# Side-chain replacements in a minibinder against the sorting nexin-27 Ras-associating domain

The target is the Ras-associating domain of rat sorting nexin-27. Its site spans strands, helices and loops, with hydrophobic side chains lying among threonines and charged residues.

Target sequence: SDVELRVALPDGATVTVRVKKNSTTDQVYQAIAAKVGMDSTTVNYFALFEVINHSFVRKLAPNEFPHKLYVQNYTSAVPGTCLTIRKWLF

Starting minibinder, 89 residues: NIERLIAMLNELELMIANNREKIAARKKKYRADGVVFGDSEDDDDDADADAGDPDAQDKRSIVRVMKYFLRQRKRMYREVMRQLREELA

Modelled complex:
């Protein structure tokens, strides 16, 4: 069924969203936006990213699958992996 | 350029006011549910005030995220104001 994805902000705040295993980046991002009440302009300034090995930050394309990426990194024992929201289009 | 900056400031003022109202309304709703919030607008030190209650922790986290986005809009407002002052100097 559904999975819980934990998403961090640079200041240490976190939000957890409950989504389907096959939810896309867009669907996960929209779930976060709905949960915290992001307005339409705020959603345009930010995006969902992954951090790998504490250091490598990559923006997720709209049609990627964040849960699948998390599982792949976990099974590969890649440390310091998380989902985060970062500024975009600035 | 001055006209564009003034328009940006006006829109940012509306968004900041709206975000403040949304945060206040959310805190009021969660206080009715028994959630305790810190006294400052920056609630960085209120983690674990209701230790062992994951619903209260989640609700505080939601408000913290809303405050994070409000802070980013205030930073943008200050930057646009700085640019406007520079253009008027």
């Amino acid at each position: 069924s559904d999975v819980e994805l934990r998403v961090a902000l640079p200041d240490g705040a976190t939000v957890t969203v409950r989504v389907k295993k096959n939810s896309t980046t867009d669907q996960v991002y929209q779930a976060i936006a709905a949960k915290v009440g992001m307005d339409s302009t705020t959603v345009n300034y930010f995006a969902l990213f992954e951090v790998i090995n504490h250091s490598f930050v990559r923006k997720l394309a709209p049609n990627e699958f964040p849960h699948k990426l998390y599982v792949q990194n976990y099974t590969s024992a890649v440390p310091g992996t998380c989902l985060t929201i970062r500024k975009w289009l600035f | 350029n001055i006209e564009r900056l003034i328009a940006m400031l006006n829109e940012l003022e509306l968004m900041i006011a709206n975000n403040r109202e949304k945060i206040a309304a959310r805190k009021k709703k969660y206080r009715a549910d028994g959630v305790v919030f810190g006294d400052s607008e920056d609630d960085d030190d209120d983690a674990d005030a209701d230790a062992g209650d994951p619903d209260a922790q989640d609700k505080r986290s939601i408000v913290r995220v809303m405050k994070y986005f409000l802070r980013q809009r205030k930073r943008m407002y200050r930057e646009v104001m700085r640019q406007l002052r520079e253009e008027l100097a």

Target L9, V36, M38, Y45, F46 and I85 supply nonpolar surface, while target D11, K35, D39 and K87 supply charge. The starting binder has no reliably modeled position on the domain. All structures and effects on binding described here are computed, and none has been tested experimentally. Each variant carries replacements in the binder and is compared with the baseline, the best design up to that point.

## Variant 1: D58E+Q72A

Both replacements lie in helix 3, lengthening an acidic side chain and trimming a glutamine, neither of which has an assignable partner. The pair is predicted to be neutral. The binder still lacks a defined placement, and the starting design remains the baseline.

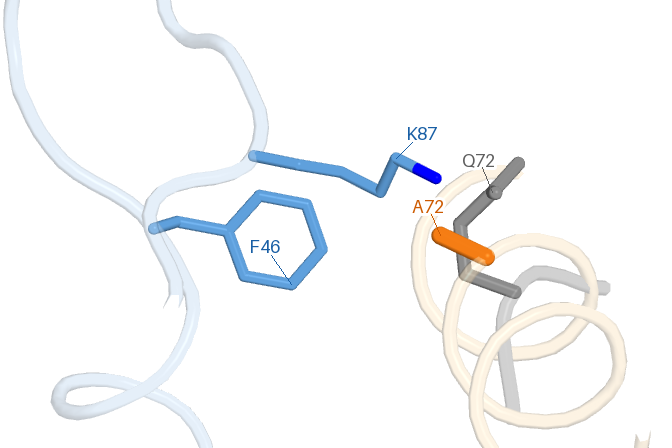
Q72A near target F46 and K87, with the old side chain in gray, the new one in orange and target residues in blue. The close-ups each come from a single predicted structure, whose polar contacts are dashed; a bond that most other predictions lack is treated as absent in the text.

## Variant 2: M15L+D58E

D58E is now paired with a leucine in place of M15 in helix 1, again with no established contacts to lose. Predicted binding is as poor as before. No dependable complex emerges, and the baseline is unchanged.

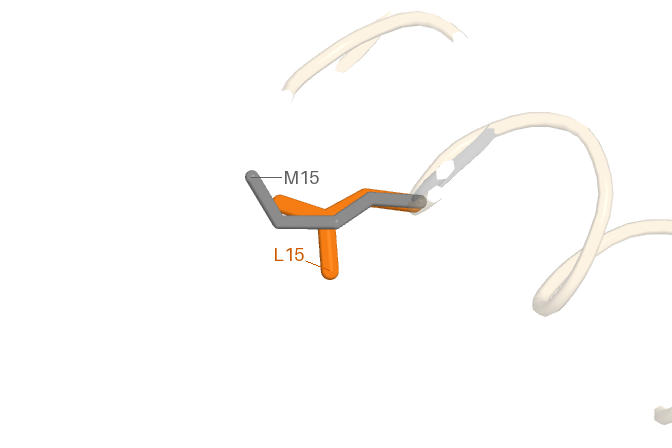
M15L, with the old binder overlaid on the new pose and no target residue near enough to draw.

## Variant 3: M15L+D58E+I62V+Q83R

The previous pair is combined with replacements of I62 and Q83 in helix 3, whose contacts are likewise undefined. The result is a large predicted gain, and all four replacements enter the baseline.

The binder now adopts a defined position. Its E58 forms a salt bridge with target K35 and lies against target T16, hydrogen-bonding to that residue's backbone. Binder V62 rests on target K35 and V36, binder L15 grazes target D39 and T41, and binder R83 has no lasting partner. Comparison with variant 2 implicates I62V, Q83R or both. The smaller valine may let helix 3 seat more closely, but its effect is not isolated.

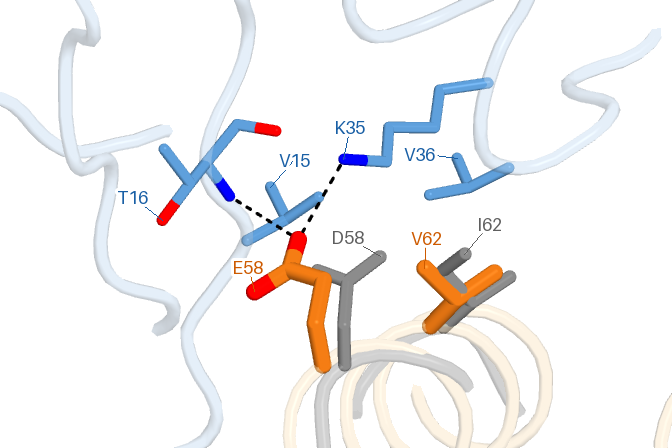
I62V and D58E with target V15, T16, K35 and V36.

## Variant 4: V65Y

Tyrosine replaces V65, which sits in helix 3 against target L9, A13, T14 and V36. Predicted binding is far weaker. The binder can no longer be placed reliably, probably because the ring is too bulky for the space valine occupies.

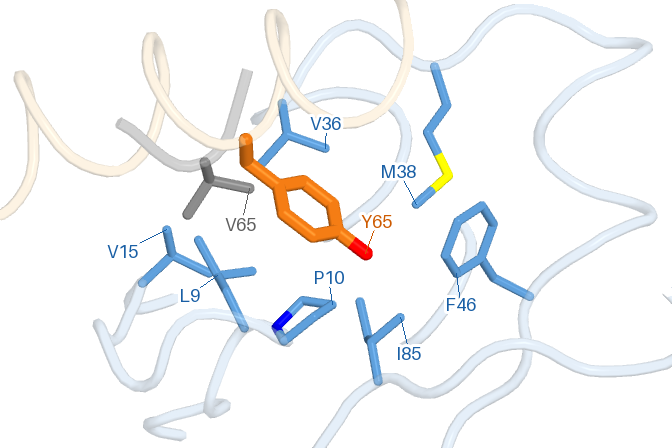
V65Y among target L9, P10, V15, V36, M38, F46 and I85.

## Variant 5: Y68M

Binder Y68 in helix 3, which covers target L9, P10 and D11, becomes methionine. This is predicted to impair binding severely, and the complex loses its defined arrangement. Aromatic rings often stack well on proline, and a flexible methionine may be a poor substitute for that broad face.

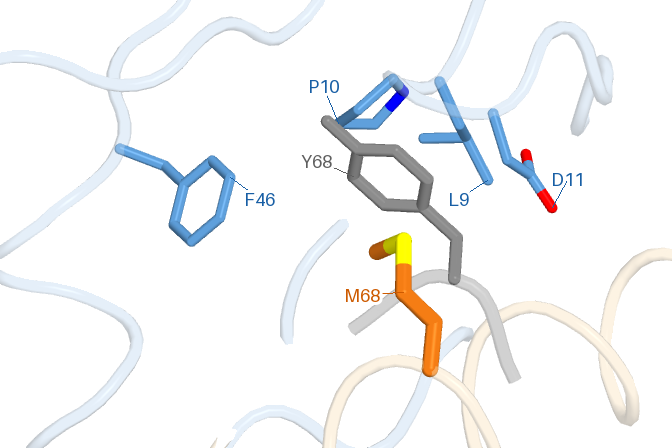
Y68M beside target L9, P10, D11 and F46.

## Variant 6: M76L

Leucine replaces M76, a helix 3 residue in marginal contact with target Y45. The replacement is predicted to be deleterious. Binder L76 makes no persistent contact, and although binder L15 and R73 settle against target D39 and Y45 respectively, binder E58 no longer rests on target T16. The branched leucine may lack methionine's reach.

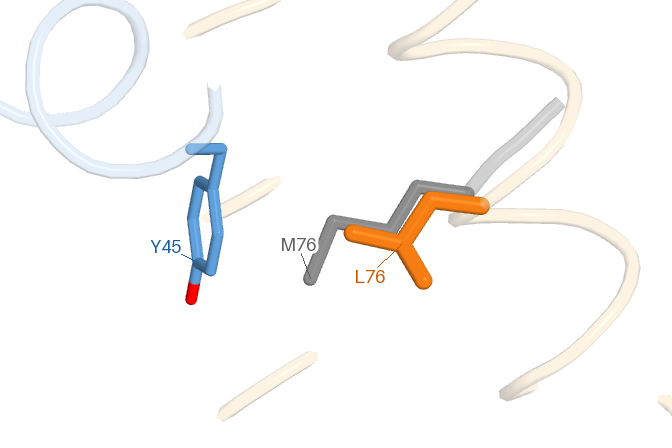
M76L with target Y45.

## Variant 7: L15K+K29E+V65A+R73K

In helix 1, L15 skims target D39 and T41, and K29 has no regular partner. In helix 3, V65 meets target L9, A13, T14 and V36, while R73 pairs with target D39 and contacts target T41 and T42. Together the replacements are predicted to weaken binding.

Binder K15 lies along target D39 and T41, and binder K73 keeps the salt bridge while bonding to the target G37 backbone. However, binder A65 retains only target V36, and binder K22 and R26 lose their hydrogen bonds to the target backbone. Underfilling at position 65 is one plausible cause.

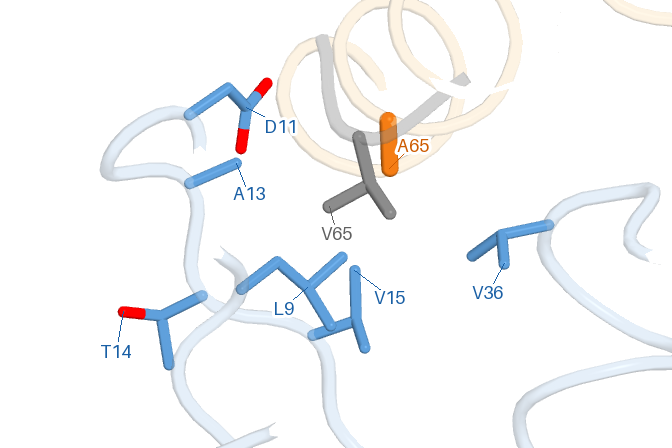
V65A with target L9, D11, A13, T14, V15 and V36.

## Variant 8: S61L+V62K+Y68M+R73H

All four positions are in helix 3: S61 brushes target T14, V62 contacts target K35 and V36, Y68 covers target L9 to D11, and R73 engages target D39, T41 and T42. A large predicted loss follows.

The binder shifts, leaving its K62 unpartnered and its L61 only just reaching target A13 and T14. Binder M68 keeps the tyrosine's neighbors, and binder H73 hydrogen-bonds to target T42 without a salt bridge. Y68M is already unfavorable alone, and a lysine facing target K35 may add repulsion.

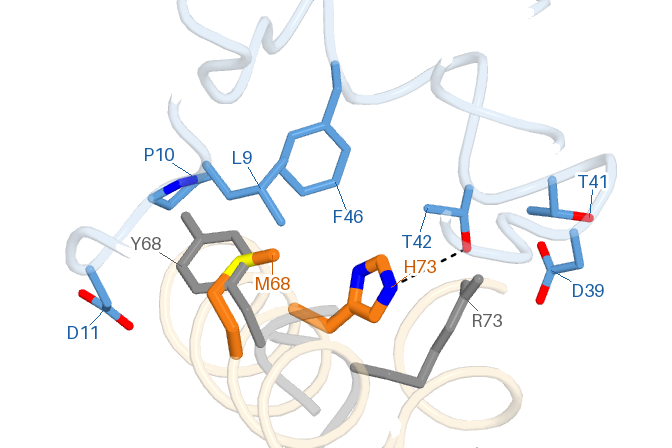
Y68M and R73H with target L9, P10, D11, D39, T41, T42 and F46.

## Variant 9: L15M+D33E+A47D+R73L

Binder L15 and R73 both face target D39 and T41, the former only loosely, whereas D33 in helix 1 and A47 in helix 2 have no stable contacts. Predicted binding is essentially unchanged, and the baseline stands.

Binder M15 spreads over target T41, T42 and Y45, and binder L73 reaches target F46. This new nonpolar contact may offset the loss of the arginine's salt bridge and of the hold of binder E58 on target T16.

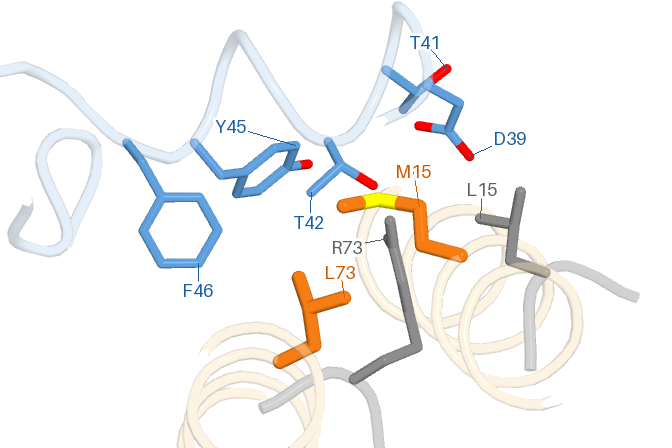
R73L and L15M with target D39, T41, T42, Y45 and F46.

## Variant 10: E11Y+E58Q

Two binder glutamates are replaced: E11 in helix 1, which grazes target T41, and E58, which engages target T16 and K35. The pair is predicted to be strongly deleterious, and no credible docking remains. Glutamine cannot form the salt bridge with target K35, which may explain the loss, although the bulk of the new tyrosine could also contribute.

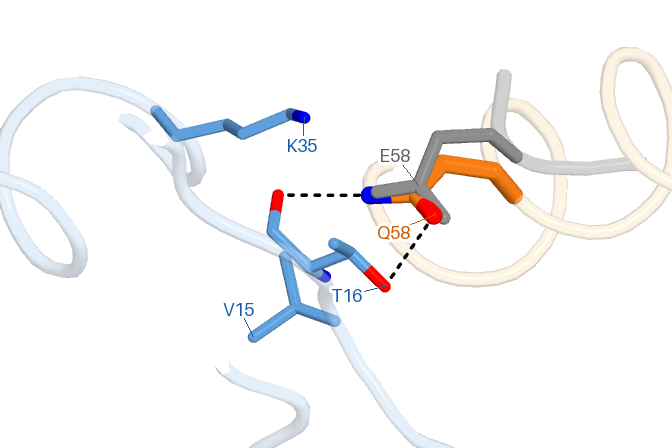
E58Q near target V15, T16 and K35.

## Variant 11: R26E+R64V+R71Y+Q72D

In helix 1, R26 hydrogen-bonds to the target K35 backbone. In helix 3, R64 skims target A13, R71 pairs with target D11, and Q72 leans on target F46. Replacing them is predicted to weaken binding greatly.

The binder's position becomes uncertain. Glutamate cannot donate the arginine's hydrogen bond, aspartate is ill suited to a phenyl ring, and the net charge turns much more negative. Any of these could be responsible.

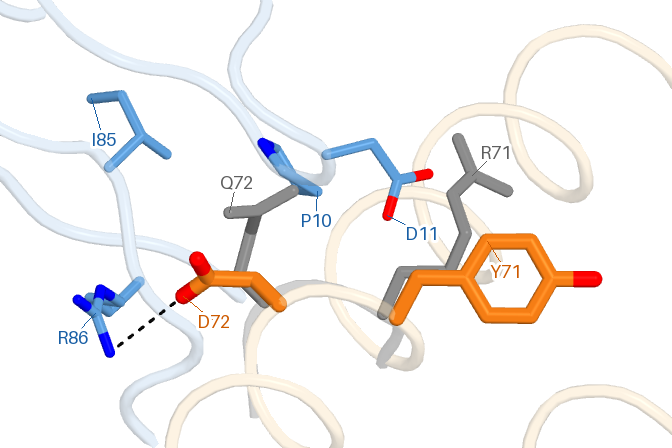
Q72D and R71Y with target P10, D11, I85 and R86, the old binder overlaid on the new pose.

## Variant 12: M66W+R73N

In helix 3, M66 contacts target V36, and R73 engages target D39, T41 and T42. Their replacement is predicted to be roughly neutral and is not carried forward.

The binder moves so that its W66 lies on target M38 and T42 and bonds to the target V36 backbone, while its N73 hydrogen-bonds to target K87. These additions seem to balance the hydrogen bonds to the target backbone lost by binder K22, R26 and E58.

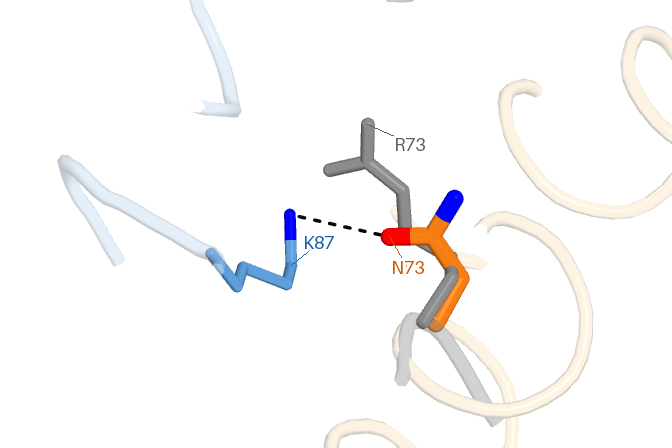
R73N with target K87, the old binder overlaid on the new pose.

## Variant 13: R71K+R73L

Binder R71 and R73, which form salt bridges with target D11 and D39 respectively, become lysine and leucine. The pair is predicted to improve binding and joins the baseline.

Both salt bridges disappear, and binder K71 finds no lasting partner. Instead, binder L73 nestles against target Y45 and F46, binder M8 reaches target L89, and binder E11 hydrogen-bonds to target Y45, while binder E58 releases target T16. Closer contact around the aromatic residues may outweigh the losses. R73L also occurs in the neutral variant 9, so it cannot be credited alone.

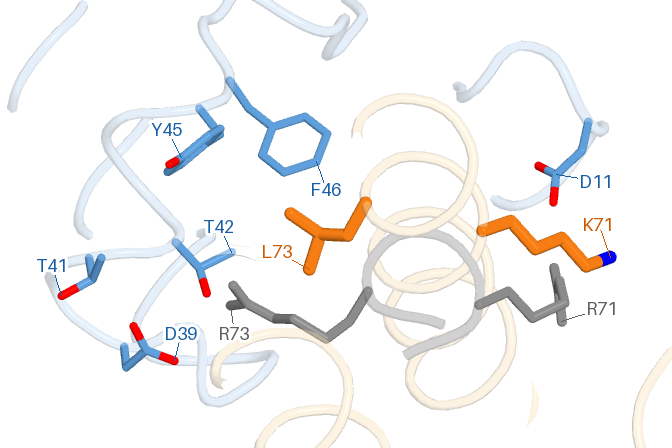
R73L and R71K with target D11, D39, T41, T42, Y45 and F46.

## Variant 14: L15M+V63I+M76E+R83Q

In this baseline, binder L15 contacts target T41 and Y45, binder M76 contacts target Y45, F46 and K87, and binder R83 rests on target F90. V63 in helix 3 has no consistent partner. Predicted binding is weaker with the four replacements.

Binder E76 forms a salt bridge with target K87 and a hydrogen bond with target Y45, but leaves target F46. Binder M15 keeps the same neighbors, and binder I63 and Q83 are unengaged. The new polar bonds may not repay the lost contact with aromatic side chains.

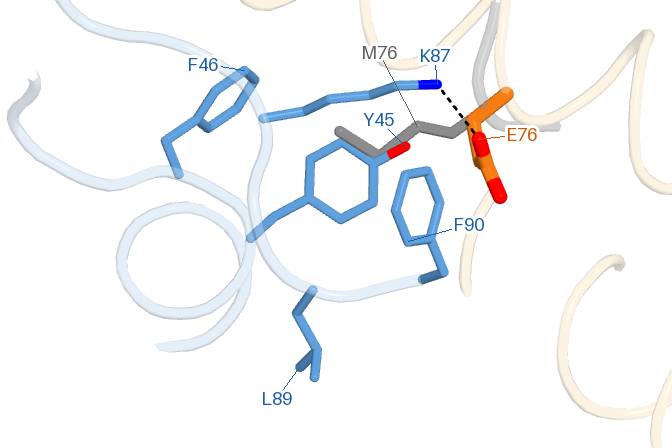
M76E with target Y45, F46, K87, L89 and F90.

## Variant 15: L73K

Lysine replaces binder L73, which lies against target Y45 and F46. There is a slight predicted gain, and the variant becomes the baseline.

Binder K73 forms a salt bridge with target D39 and a hydrogen bond with target T42, and binder E58 regains the target T16 backbone. Binder M8 loses target L89, and binder E11 moves its hydrogen bond from target Y45 to T41. The small margin suggests that the polar and nonpolar arrangements are nearly equivalent.

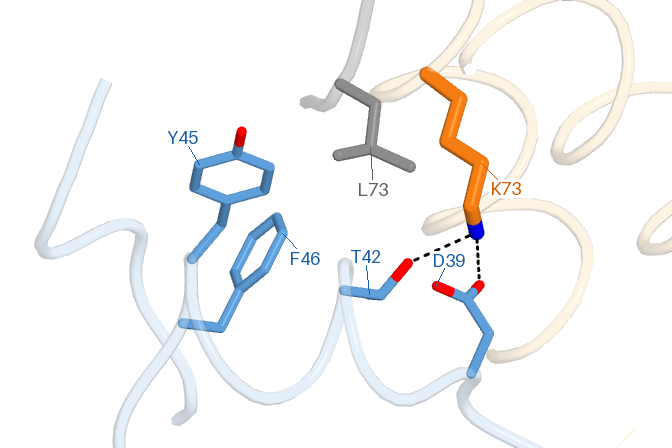
L73K with target D39, T42, Y45 and F46.

## Variant 16: E58F

Phenylalanine replaces binder E58, which bonds to the target T16 backbone and pairs with target K35. The predicted loss is large, and the binder has no well-defined position. A phenyl ring can make neither polar interaction, so together with variant 10 this suggests that the carboxylate anchors this end of helix 3.

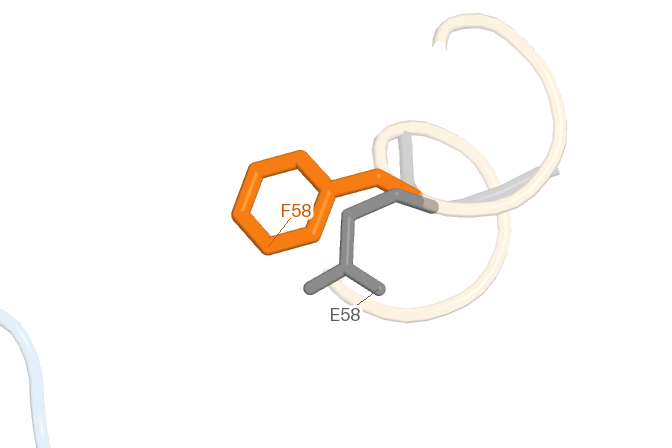
E58F, with the old binder overlaid on the new pose and no target residue within drawing range.

## Variant 17: I2V+E11L+D43G+V65A

Binder I2 in helix 1 and D43 in a loop lack regular partners. Binder E11 hydrogen-bonds to target T41, and binder V65 contacts target L9, A13, T14 and V36. The combination is predicted to impair binding greatly.

Binder L11 touches target T41 without a hydrogen bond, and binder A65 loses target A13 and T14. As in variant 7, binder K22 and R26 let go of the target backbone. The recurrence points toward the shared V65A, though it is never tested alone.

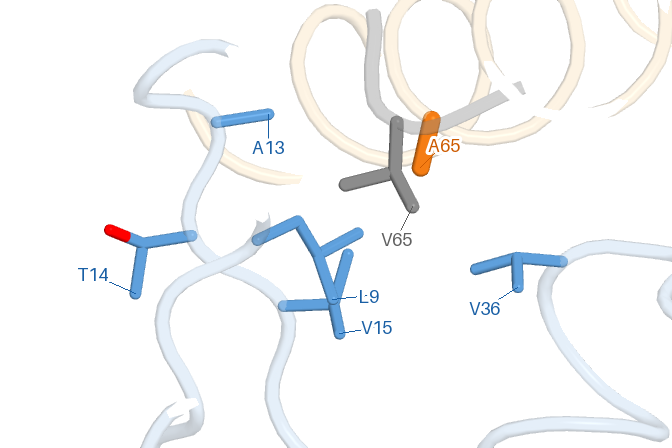
V65A among target L9, A13, T14, V15 and V36.

## Variant 18: Y68H

Histidine takes the place of binder Y68 over target L9, P10 and D11. Predicted binding is much weaker, and no reliable complex is modeled. Since methionine also fares poorly, the position appears to need a large aromatic face, which the smaller, more polar imidazole does not supply.

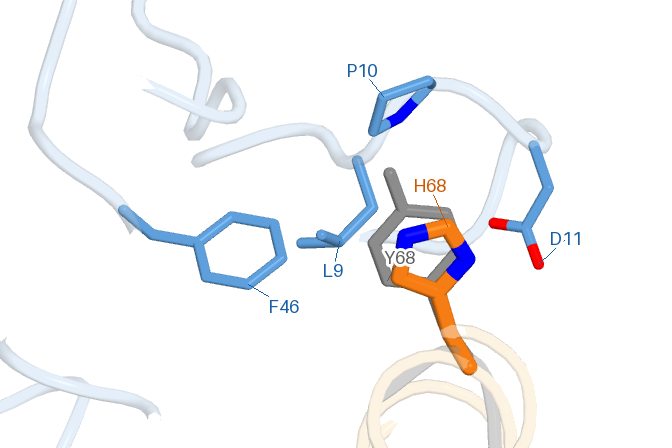
Y68H beside target L9, P10, D11 and F46.

## Variant 19: E11S+V62E

Binder E11, hydrogen-bonded to target T41, becomes serine, and binder V62, seated on target K35 and V36, becomes glutamate. The pair is predicted to be highly deleterious.

Binder S11 has no persistent contact, and binder E62 keeps only target K35. Binder S61 gains hydrogen bonding to target T14, but binder E58 switches its salt bridge from target K35 to target R6, and binder F69 leaves target T42. A charge beside the nonpolar target V36 may unseat helix 3, although E11S could share responsibility.

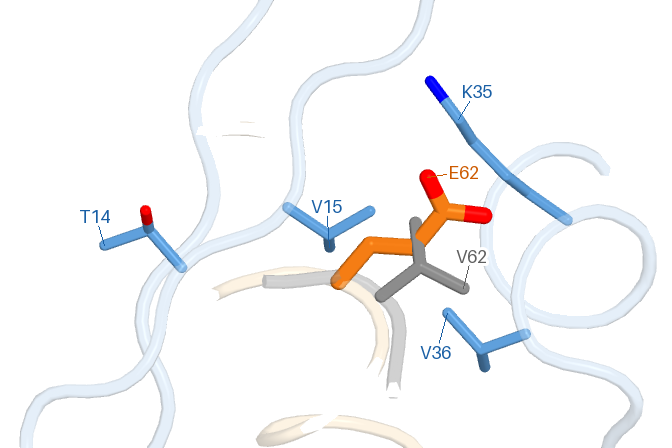
V62E with target T14, V15, K35 and V36.

## Final design: M15L+D58E+I62V+R71K+R73K+Q83R

Variant 15 is the best design overall, accumulating the changes from variants 3, 13 and 15. Its predicted binding is far stronger than that of the start, and its interface is modeled with moderate confidence.

Final sequence: NIERLIAMLNELELLIANNREKIAARKKKYRADGVVFGDSEDDDDDADADAGDPDAQEKRSVVRVMKYFLKQKKRMYREVMRRLREELA

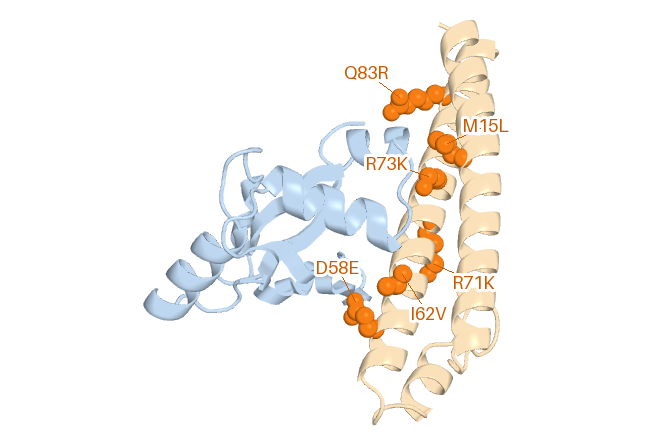
The whole final complex, with the target in pale blue, the binder in pale orange and side chains that differ from the start as orange spheres.

## What the predictions favor against this target

The predictions favor a helix that lays closely fitted nonpolar side chains across the site. In the binder, this means valine at 62 against target K35 and V36, valine at 65 among target L9, A13, T14 and V36, and tyrosine at 68 over target P10. Methionine is preferred to leucine at binder position 76, beside target Y45. Binder F69 spans target L9, M38, T42, F46 and I85, but it is never replaced, so its importance is inferred from contacts alone. Binder R64, M66 and Q72 extend this face to target A13, V36 and F46 respectively.

Polar contacts flank the nonpolar ones. Glutamate is favored at binder position 58, facing target K35 and the T16 backbone. From helix 1, K22 and R26 donate hydrogen bonds to the target backbone at G37 and K35, while binder E11 and L15 meet target T41. Binder position 73 is more permissive, with a lysine directed at target D39 only slightly ahead of a leucine on target Y45 and F46.

The predictions most clearly disfavor the binder replacements V65Y, Y68M, Y68H and E58F. Combined replacements also argue, less directly, against alanine at 65, either charge at 62 and removal of the charge at 58. Across these variants, keeping the nonpolar face well fitted appears to matter more than adding polar bonds around it.